Researcher: The target is a winged helix DNA-binding domain from Actinomycetes, and the binder is a nanobody.

Target sequence: MNPPAGELDPVIHAQARLRVVSTLAALNTGDQIAFTRLQNLLDMTPGNLITHLRKLEASEYITSAKRGSATYLALTTQGRSAFEQYVRTLRTLLQPAVDPDDEPTERRRS

Starting nanobody: ELQLVESGGGLVQAGGSLTVSCAASGFNLSKYILGWSRQAPGKERELVAAILFGGSTIYADTVKGRFTISRDNAKNTLYLQMNSLKPEDTAMYYCAALDGSSSDPRSGWELYWGQGTQVTVSG

Co-folded model of the target and the binder:
């Protein structure tokens, strides 16, 4: 049994994709970021970034738009909602898992 | 093996500042989502702060503007800087590391905890 797989969205819960989504979520509503700027901020190869953007697009979490030769990216409403839910789930998971007075004295797999 | 050890707790006057630390051994902190949680007597447990992959941060509303989470990858250490401390910040503070390296939705994740460090704010 994995963590309740439906609670941590597997499209978002990946090192590269969480970095992409959190960067896009930090933009002001309505703002976009150019692919090359996002690539530089994340220090990713173009191929690696494209792979992750495609997975995010397939889930409808981001949109892309071409302007001339440049591609611009933003979260969709659905993507922003999914990220907000992801953060709520993280808050729950990153609490101590035991009774209020118990001390976590060992590593646990959850 | 992965170990997380908190330190730096203690007694501090209201309005004062304190930094707690969490030293990690056996793994590279930069590959984890990291957090500080706290539990006060008679209160629900709460996440205080987290730092995501790539450095984005999350704070509980009750500590925004007063607390700062950070990490030093060279020292493999997570920090929580606490300013403008209030008696209601009195709690046991725990660090946590959440592994998110798998891209397979069925693989799950691992969550590691330290033993905690006590922060007591008087006044």
């Amino acid at each position: 049994m994995n963590p309740p797989a439906g609670e941590l969205d597997p499209v978002i819960h990946a090192q590269a994709r969480l970095r992409v989504v959190s960067t896009l979520a930090a933009l002001n509503t309505g703002d976009q970021i150019a692919f090359t700027r996002l690539q530089n901020l994340l220090d990713m190869t173009p191929g690696n970034l494209i792979t992750h953007l495609r997975k995010l697009e397939a889930s409808e979490y981001i949109t892309s738009a071409k302007r001339g030769s440049a591609t611009y990216l933003a979260l969709t409403t659905q993507g922003r909602s999914a990220f907000e839910q992801y953060v709520r789930t993280l808050r729950t998971l990153l609490q101590p898992a035991v009774d209020p007075d118990d001390e976590p004295t060992e590593r646990r797999r959850s | 093996e992965l170990q997380l050890v908190e330190s730096g707790g203690g007694l501090v006057q209201a309005g004062g500042s304190l930094t707690v630390s969490c030293a990690a051994s056996g793994f590279n902190l930069s590959k984890y989502i990291l957090g500080w949680s706290r539990q006060a007597p008679g209160k629900e447990r709460e996440l205080v702060a987290a730092i995501l992959f790539g450095g984005s941060t999350i704070y509980a509303d009750t500590v925004k503007g007063r607390f700062t989470i950070s990490r030093d990858n060279a020292k493999n250490t997570l920090y929580l800087q606490m300013n403008s401390l209030k008696p209601e910040d009195t709690a046991m503070y725990y660090c946590a590391a959440l592994d998110g390296s798998s891209s397979d939705p069925r693989s799950g994740w691992e969550l590691y905890w330290g033993q905690g460090t006590q922060v007591t704010v008087s006044g």

How does the starting design sit?

Modeller: Every structure here is predicted, and every outcome is a computed judgement of the interface, with nothing measured. Numbering runs sequentially along each chain and follows no antibody scheme.

The nanobody's I33, L52 and I58 lie against the target's helices at L18, F83, V87 and L90. Its F53 meets target Q15, L18 and R19, while K31 makes a backbone hydrogen bond to that Q15. Framework residues S37, R45, L47 and W113 gather around target R91, L94 and P96, and CDR3 reaches target H13 and both ends of the chain. This design is our first baseline.

Researcher: What does W109->L in CDR3 do?

Modeller: It is predicted to be tolerated, and the baseline stays. Tryptophan touches target P3, L8 and L93, whereas leucine keeps only L8 in a shifted pose. A smaller hydrophobic side chain apparently suffices in this setting.

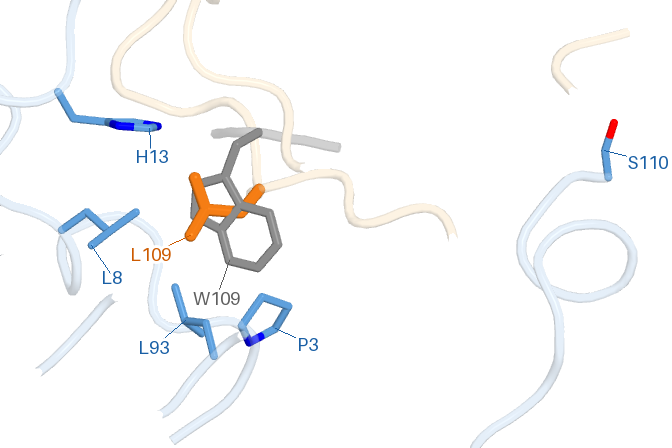
W109->L beside target P3, L8, H13, L93 and S110, with the old side chain gray, the new one orange and target residues blue. Throughout, dashed lines are the polar contacts of just the one model drawn; only those that persist from model to model count as bonds in the text.

Researcher: And F53->R in CDR2 with G108->A in CDR3?

Modeller: That variant comes out far behind in the prediction. Phenylalanine rests on target Q15, L18 and R19, while the glycine has no stable partner. Arginine might be repelled by target R19, but no reliable pose emerges to show which replacement is responsible.

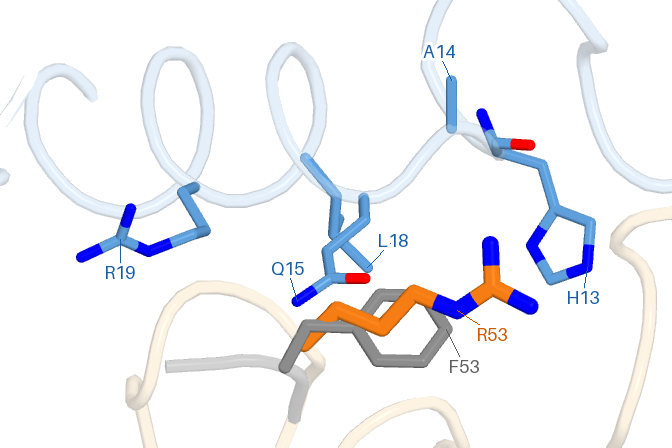
F53->R near target Q15, L18 and R19.

Researcher: What about L111->W and Y112->W, at the end of CDR3?

Modeller: Together they are expected to hurt. The leucine only grazes target L93, L94 and R108, and the tyrosine makes no lasting contact. The tryptophans may be too bulky, though the variant's placement is too uncertain to tell.

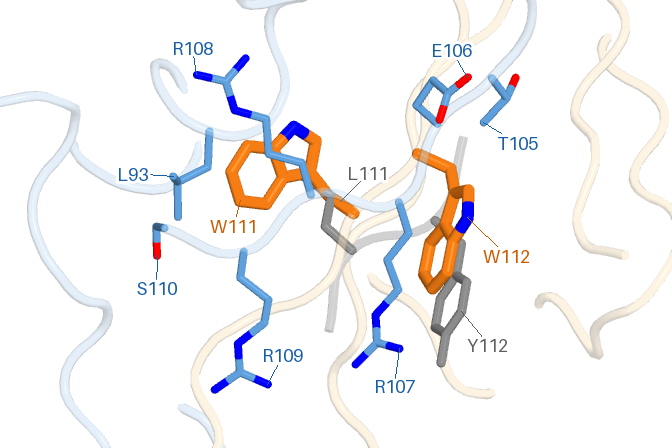
L111->W and Y112->W with target L93 and T105 through S110.

Researcher: How does F53->M fare alongside R106->T and L111->E in CDR3?

Modeller: Predicted affinity falls. Of the original residues, only the phenylalanine is well seated on the target. Methionine is more flexible, and the other replacements make CDR3 more negative, but without a dependable pose the cause remains open.

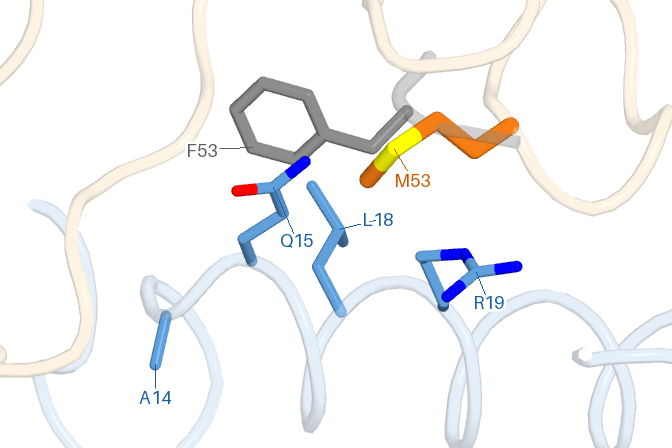
F53->M beside target A14, Q15, L18 and R19.

Researcher: Suppose F53->P comes with W109->F.

Modeller: The variant is predicted to bind more weakly. It shrinks both the side chain facing target Q15, L18 and R19 and the one facing target P3, L8 and L93. The new contacts cannot be placed with confidence, and the two effects cannot be separated.

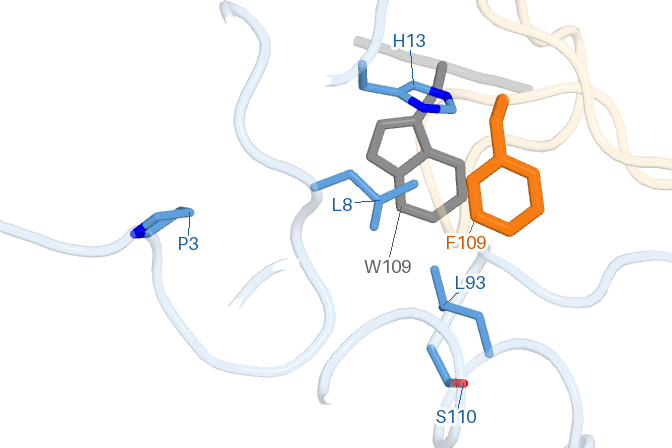
W109->F among target P3, L8, H13 and L93.

Researcher: What happens with I58->Y in CDR2 and S107->R in CDR3?

Modeller: The pair is predicted to be damaging. Isoleucine makes a compact hydrophobic contact with target V87, while the serine has no regular partner. Tyrosine could fit that spot less well, but no trustworthy pose is available to confirm it.

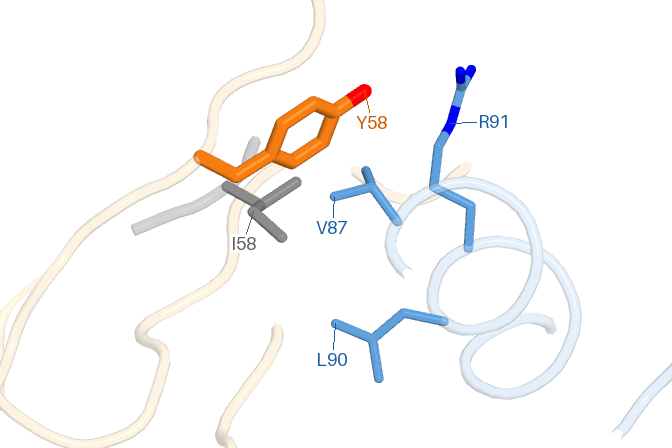
I58->Y next to target V87, L90 and R91.

Researcher: And S102->E with S103->D, in the middle of CDR3?

Modeller: Predicted affinity rises, and this becomes the baseline. Before, the nanobody's S102 merely brushes target H13 and its S103 has no steady contact. Now the pose shifts and D103 forms salt bridges with target R17 and K55, while E102 has no consistent partner. Pairing a carboxylate with that basic patch is the likely benefit, although neither replacement is tested alone.

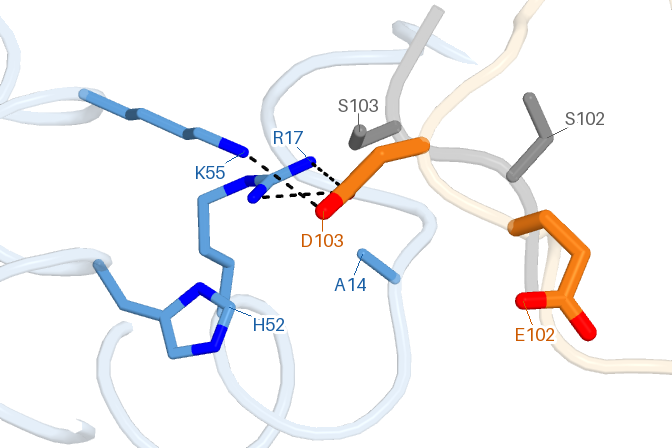
S102->E and S103->D with target A14, R17, H52 and K55.

Researcher: On that baseline, what do F53->H, I58->Y and W109->T do?

Modeller: They come out behind in the prediction. Histidine keeps target Q15 and R19 but loses A14 and L18. Tyrosine only skims target V87, and threonine trades target L8 and L93 for A5. The nanobody shifts, gaining framework contacts with target P96 but losing its K31 bond to target Q15 and its L52 contact with target F83. Poorer hydrophobic packing may explain the result.

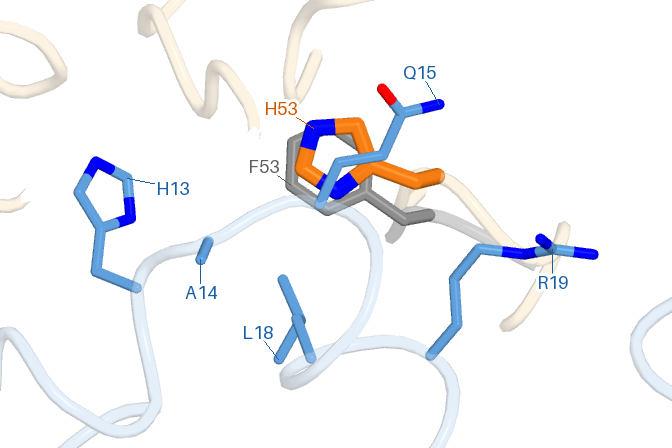
F53->H against target A14, Q15, L18 and R19.

Researcher: What about G100->V alone, in CDR3?

Modeller: On this baseline it is expected to hurt. Glycine hardly reaches target H13 and Q15, and valine settles against both, plus A14. However, the nanobody's K31 loses its bond to target Q15, its F53 leaves target A14, and its W109 leaves target L93. This loop seems to fit valine only at a cost elsewhere.

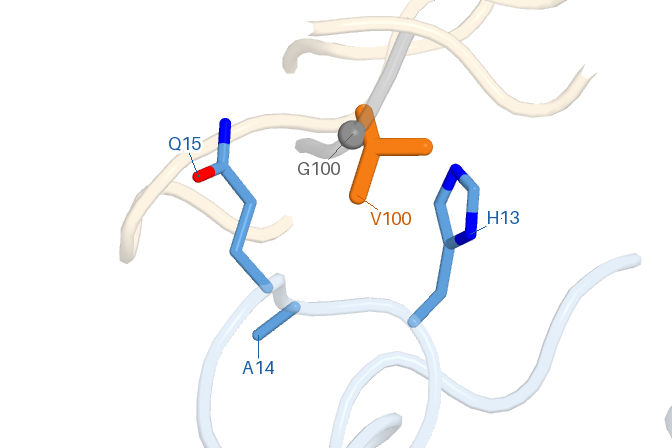
G100->V beside target H13, A14 and Q15.

Researcher: How about K31->D in CDR1 with F53->P?

Modeller: Binding is predicted to be weaker. Aspartate touches target Q15 without the backbone hydrogen bond that lysine makes. Proline retains target L18 but gives up A14, Q15 and R19. The combined loosening around Q15 is a plausible cause.

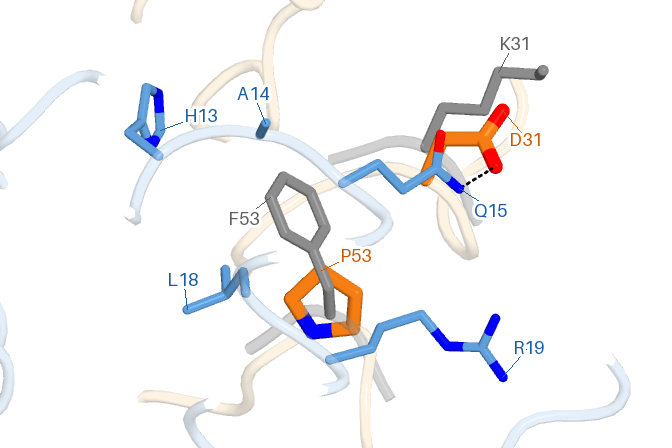
K31->D and F53->P around target Q15, L18 and R19.

Researcher: And F53->P with P105->G and W109->Y in CDR3?

Modeller: This variant falls behind in the prediction. The new proline contacts target L18 and R19 but not A14 or Q15, tyrosine swaps target L8 for P3 while keeping L93, and position 105 stays unengaged. The pose moves toward target S22 and Y86, and the nanobody's K31 and L98 lose target Q15 and H13 respectively. The gains apparently fail to cover the losses.

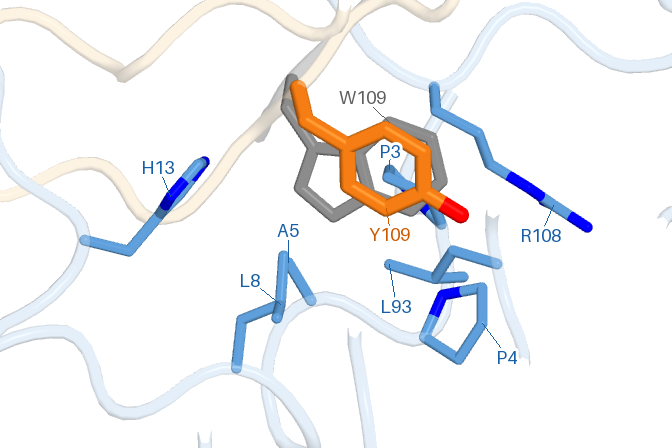
W109->Y with target P3, L8, H13 and L93.

Researcher: What comes of L98->I, S101->P and G108->S, all in CDR3?

Modeller: The variant is predicted to bind more tightly, so all three carry forward. Position 98 moves from target H13 to L94. Serine 101 scarcely meets target H13, but proline lies against H13 and A14 and bonds backbone to backbone with Q15. The new S108 has no stable contact.

The nanobody also gains backbone hydrogen bonds from G100 to target Q15 and from L47 to target Q95, though K31 loses its bond and L52 leaves target F83. Proline may hold the loop in a shape suited to backbone pairing, but its contribution is not isolated.

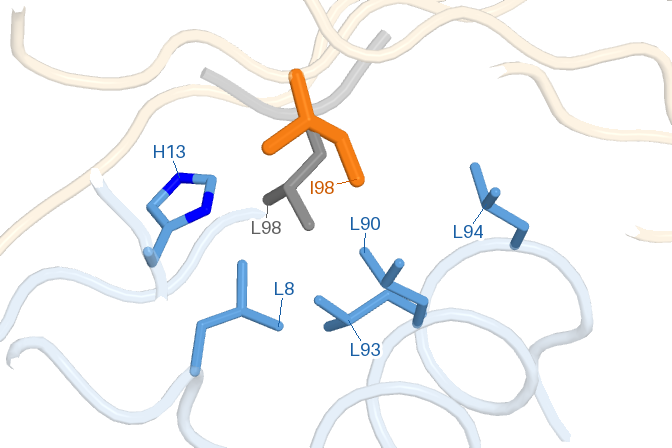
L98->I among target H13, L90, L93 and L94.

Researcher: What does G100->V do in this loop?

Modeller: Here it is predicted to be advantageous, and it joins the baseline. Valine keeps glycine's backbone bond to target Q15 and adds packing against H13, A14 and Q15. The nanobody's K31 regains its bond and its E102 reaches target Q15, while its L52 and F53 lose target L18 and A14 respectively.

The same replacement has thus given opposite outcomes, in backgrounds differing only at positions 98, 101 and 108. Those changes probably arrange the loop so that valine fits.

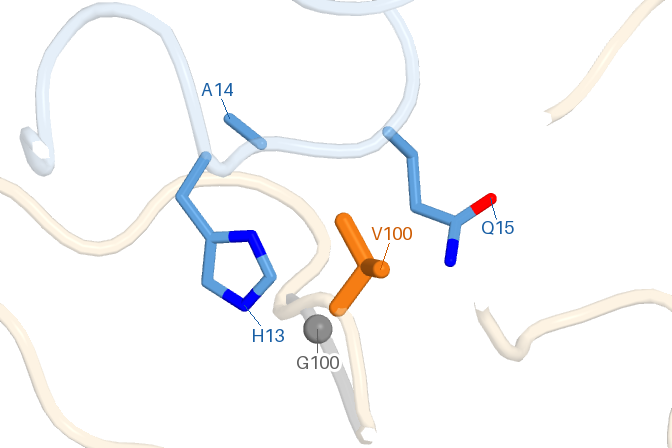
G100->V with target H13, A14 and Q15.

Researcher: What about L52->Y in CDR2 with P101->Y?

Modeller: Predicted affinity drops. Leucine 52 is only loosely engaged, and its tyrosine reaches target L18 and F83. Tyrosine 101 keeps proline's contacts and adds target P10, A14 and a backbone bond with H13. Yet the nanobody's K31 and E102 both lose target Q15. That loss, or the loss of proline's rigidity, may outweigh the added contact.

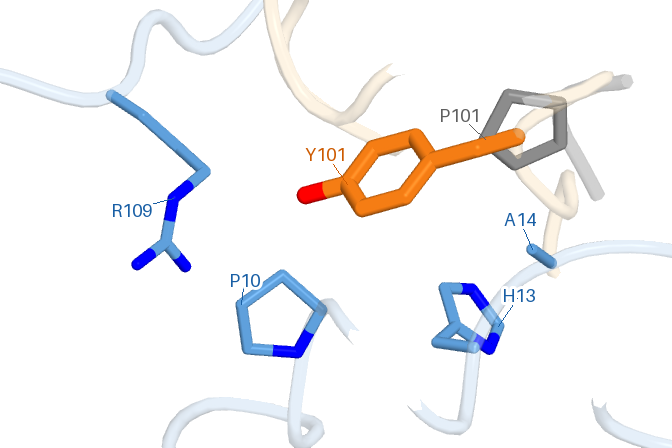
P101->Y near target P10, H13, A14 and R109.

Researcher: And A96->M, D99->H and E110->D, across CDR3?

Modeller: They are predicted to be severely damaging. Histidine loses aspartate's backbone bond to target H13, and the shorter acid at 110 loses the salt bridge to target R107. Methionine, like alanine, only grazes target L94. As the pose shifts, the nanobody's W109 gains target L90 and L94, but its I33, S37 and L47 lose target L90, L94 and Q95 respectively. The disruption is widespread and cannot be pinned on one replacement.

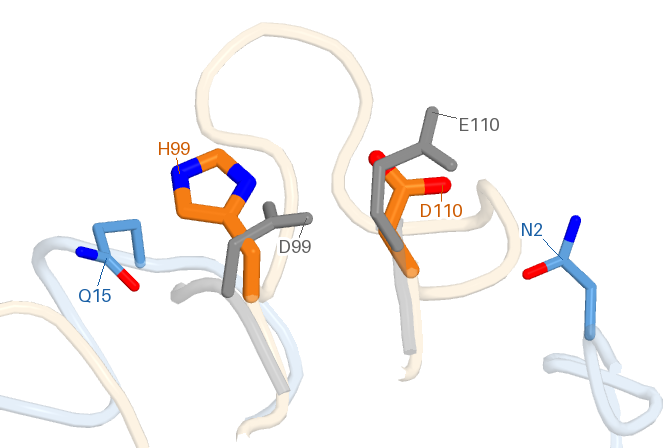
E110->D and D99->H with target N2 and Q15, the old binder overlaid on the new pose.

Researcher: How do S56->T in CDR2 and P105->W fare?

Modeller: They come out about level in the prediction, so the baseline stands. Threonine, like serine, just brushes target S22. Proline is at the edge of target P10, and tryptophan finds no steady partner. The nanobody's L47 loses packing with target Q95, at little apparent cost. Both replaced positions seem peripheral.

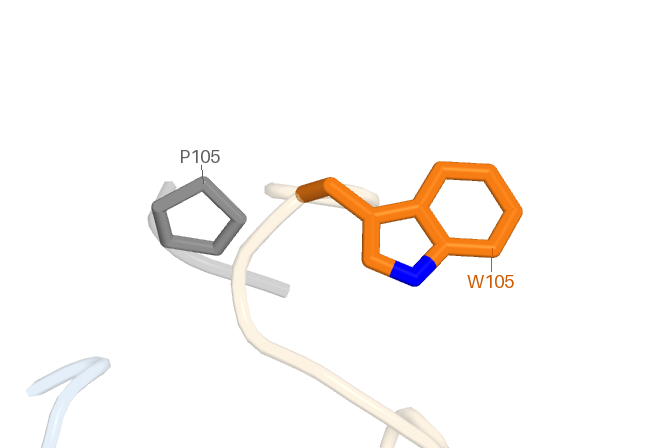
P105->W, with the old binder overlaid on the new pose and no target residue near enough to draw.

Researcher: What if F53->P is paired with S107->G?

Modeller: That comes out ahead in the prediction and becomes the baseline. Proline keeps target L18 and gives up Q15 and R19, while glycine, unlike serine, lightly touches target L8, P10, H13 and S110. The nanobody's I98 gains target L93, its S108 makes a backbone bond to target H13, and its W109 meets target R109, although its E46 leaves target Q95.

Glycine may let CDR3 settle closer. The earlier variants containing F53->P all fall behind, with different companions and baselines, so proline itself cannot be credited.

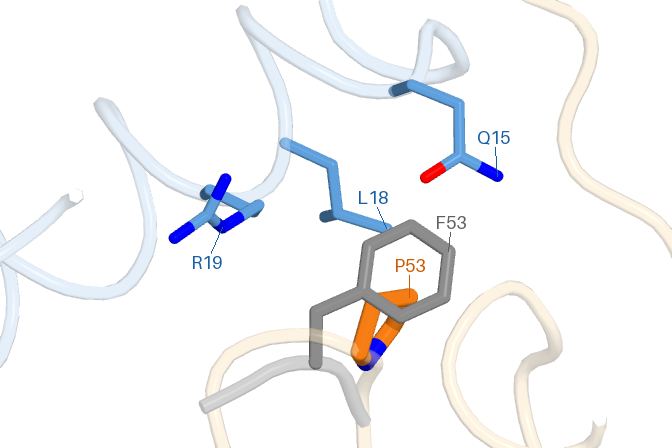
F53->P beside target Q15, L18 and R19.

Researcher: And K31->D with E110->Y?

Modeller: Predicted affinity is essentially unchanged, and neither is kept. Aspartate preserves the backbone bond to target Q15 and adds a salt bridge to R19. Tyrosine exchanges glutamate's salt bridge with target R107 and contact with R109 for packing along E106 to R108. The nanobody's S108 and W109 also lose target H13 and R109 respectively, so gains and losses may cancel.

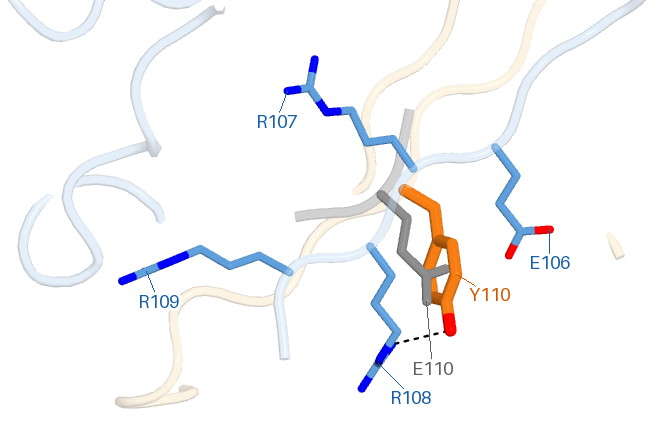
E110->Y alongside target E106, R107, R108 and R109.

Researcher: Which design is best overall?

Modeller: The one carrying F53->P, L98->I, G100->V, S101->P, S102->E, S103->D, S107->G and G108->S. It comes out far ahead of the start in the prediction, with a confidently modelled interface.

Its sequence: ELQLVESGGGLVQAGGSLTVSCAASGFNLSKYILGWSRQAPGKERELVAAILPGGSTIYADTVKGRFTISRDNAKNTLYLQMNSLKPEDTAMYYCAAIDVPEDDPRGSWELYWGQGTQVTVSG

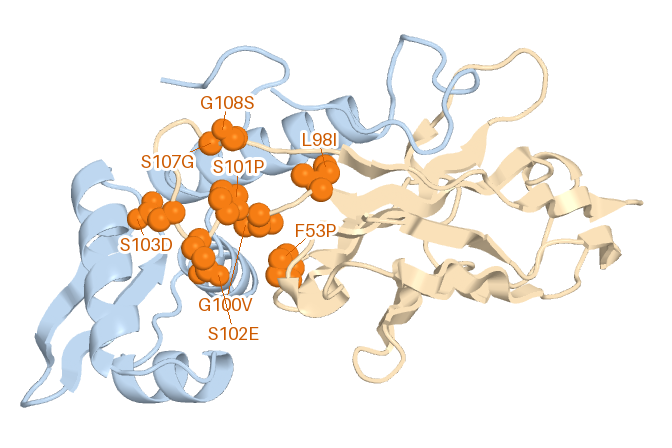
The whole final complex, with the target pale blue, the binder pale orange and side chains that differ from the start as orange spheres.

Researcher: So what does this target want from a binder?

Modeller: The predictions favor a CDR3 that follows target H13 to Q15 closely, with backbone hydrogen bonds from nanobody positions 99, 100, 101 and 108, supported by 31 in CDR1. Proline at 101 and glycine at 107 belong to favored combinations, and valine at 100 is expected to help only with a suitable surrounding loop. Acidic side chains suit the basic patches, with binder D103 facing target R17 and K55, and binder E110 facing target R107.

They also favor hydrophobic cover for the helices. The nanobody's I33, L47, L52, P53, I58, I98 and W113 spread across target L18, F83, V87, L90, L93 and L94, while its S37 bonds to the backbone of target L94. Its W109 reaches target L8 and L93, though leucine is tolerated there in the starting design.

The predictions disfavor the combinations that put larger aromatics at binder positions 52, 58, 101, 111 or 112, and especially those with arginine at 53 or with D99 and E110 replaced together. Those warnings come from grouped replacements, so each needs judging in its own background, with attention to the contacts it costs elsewhere.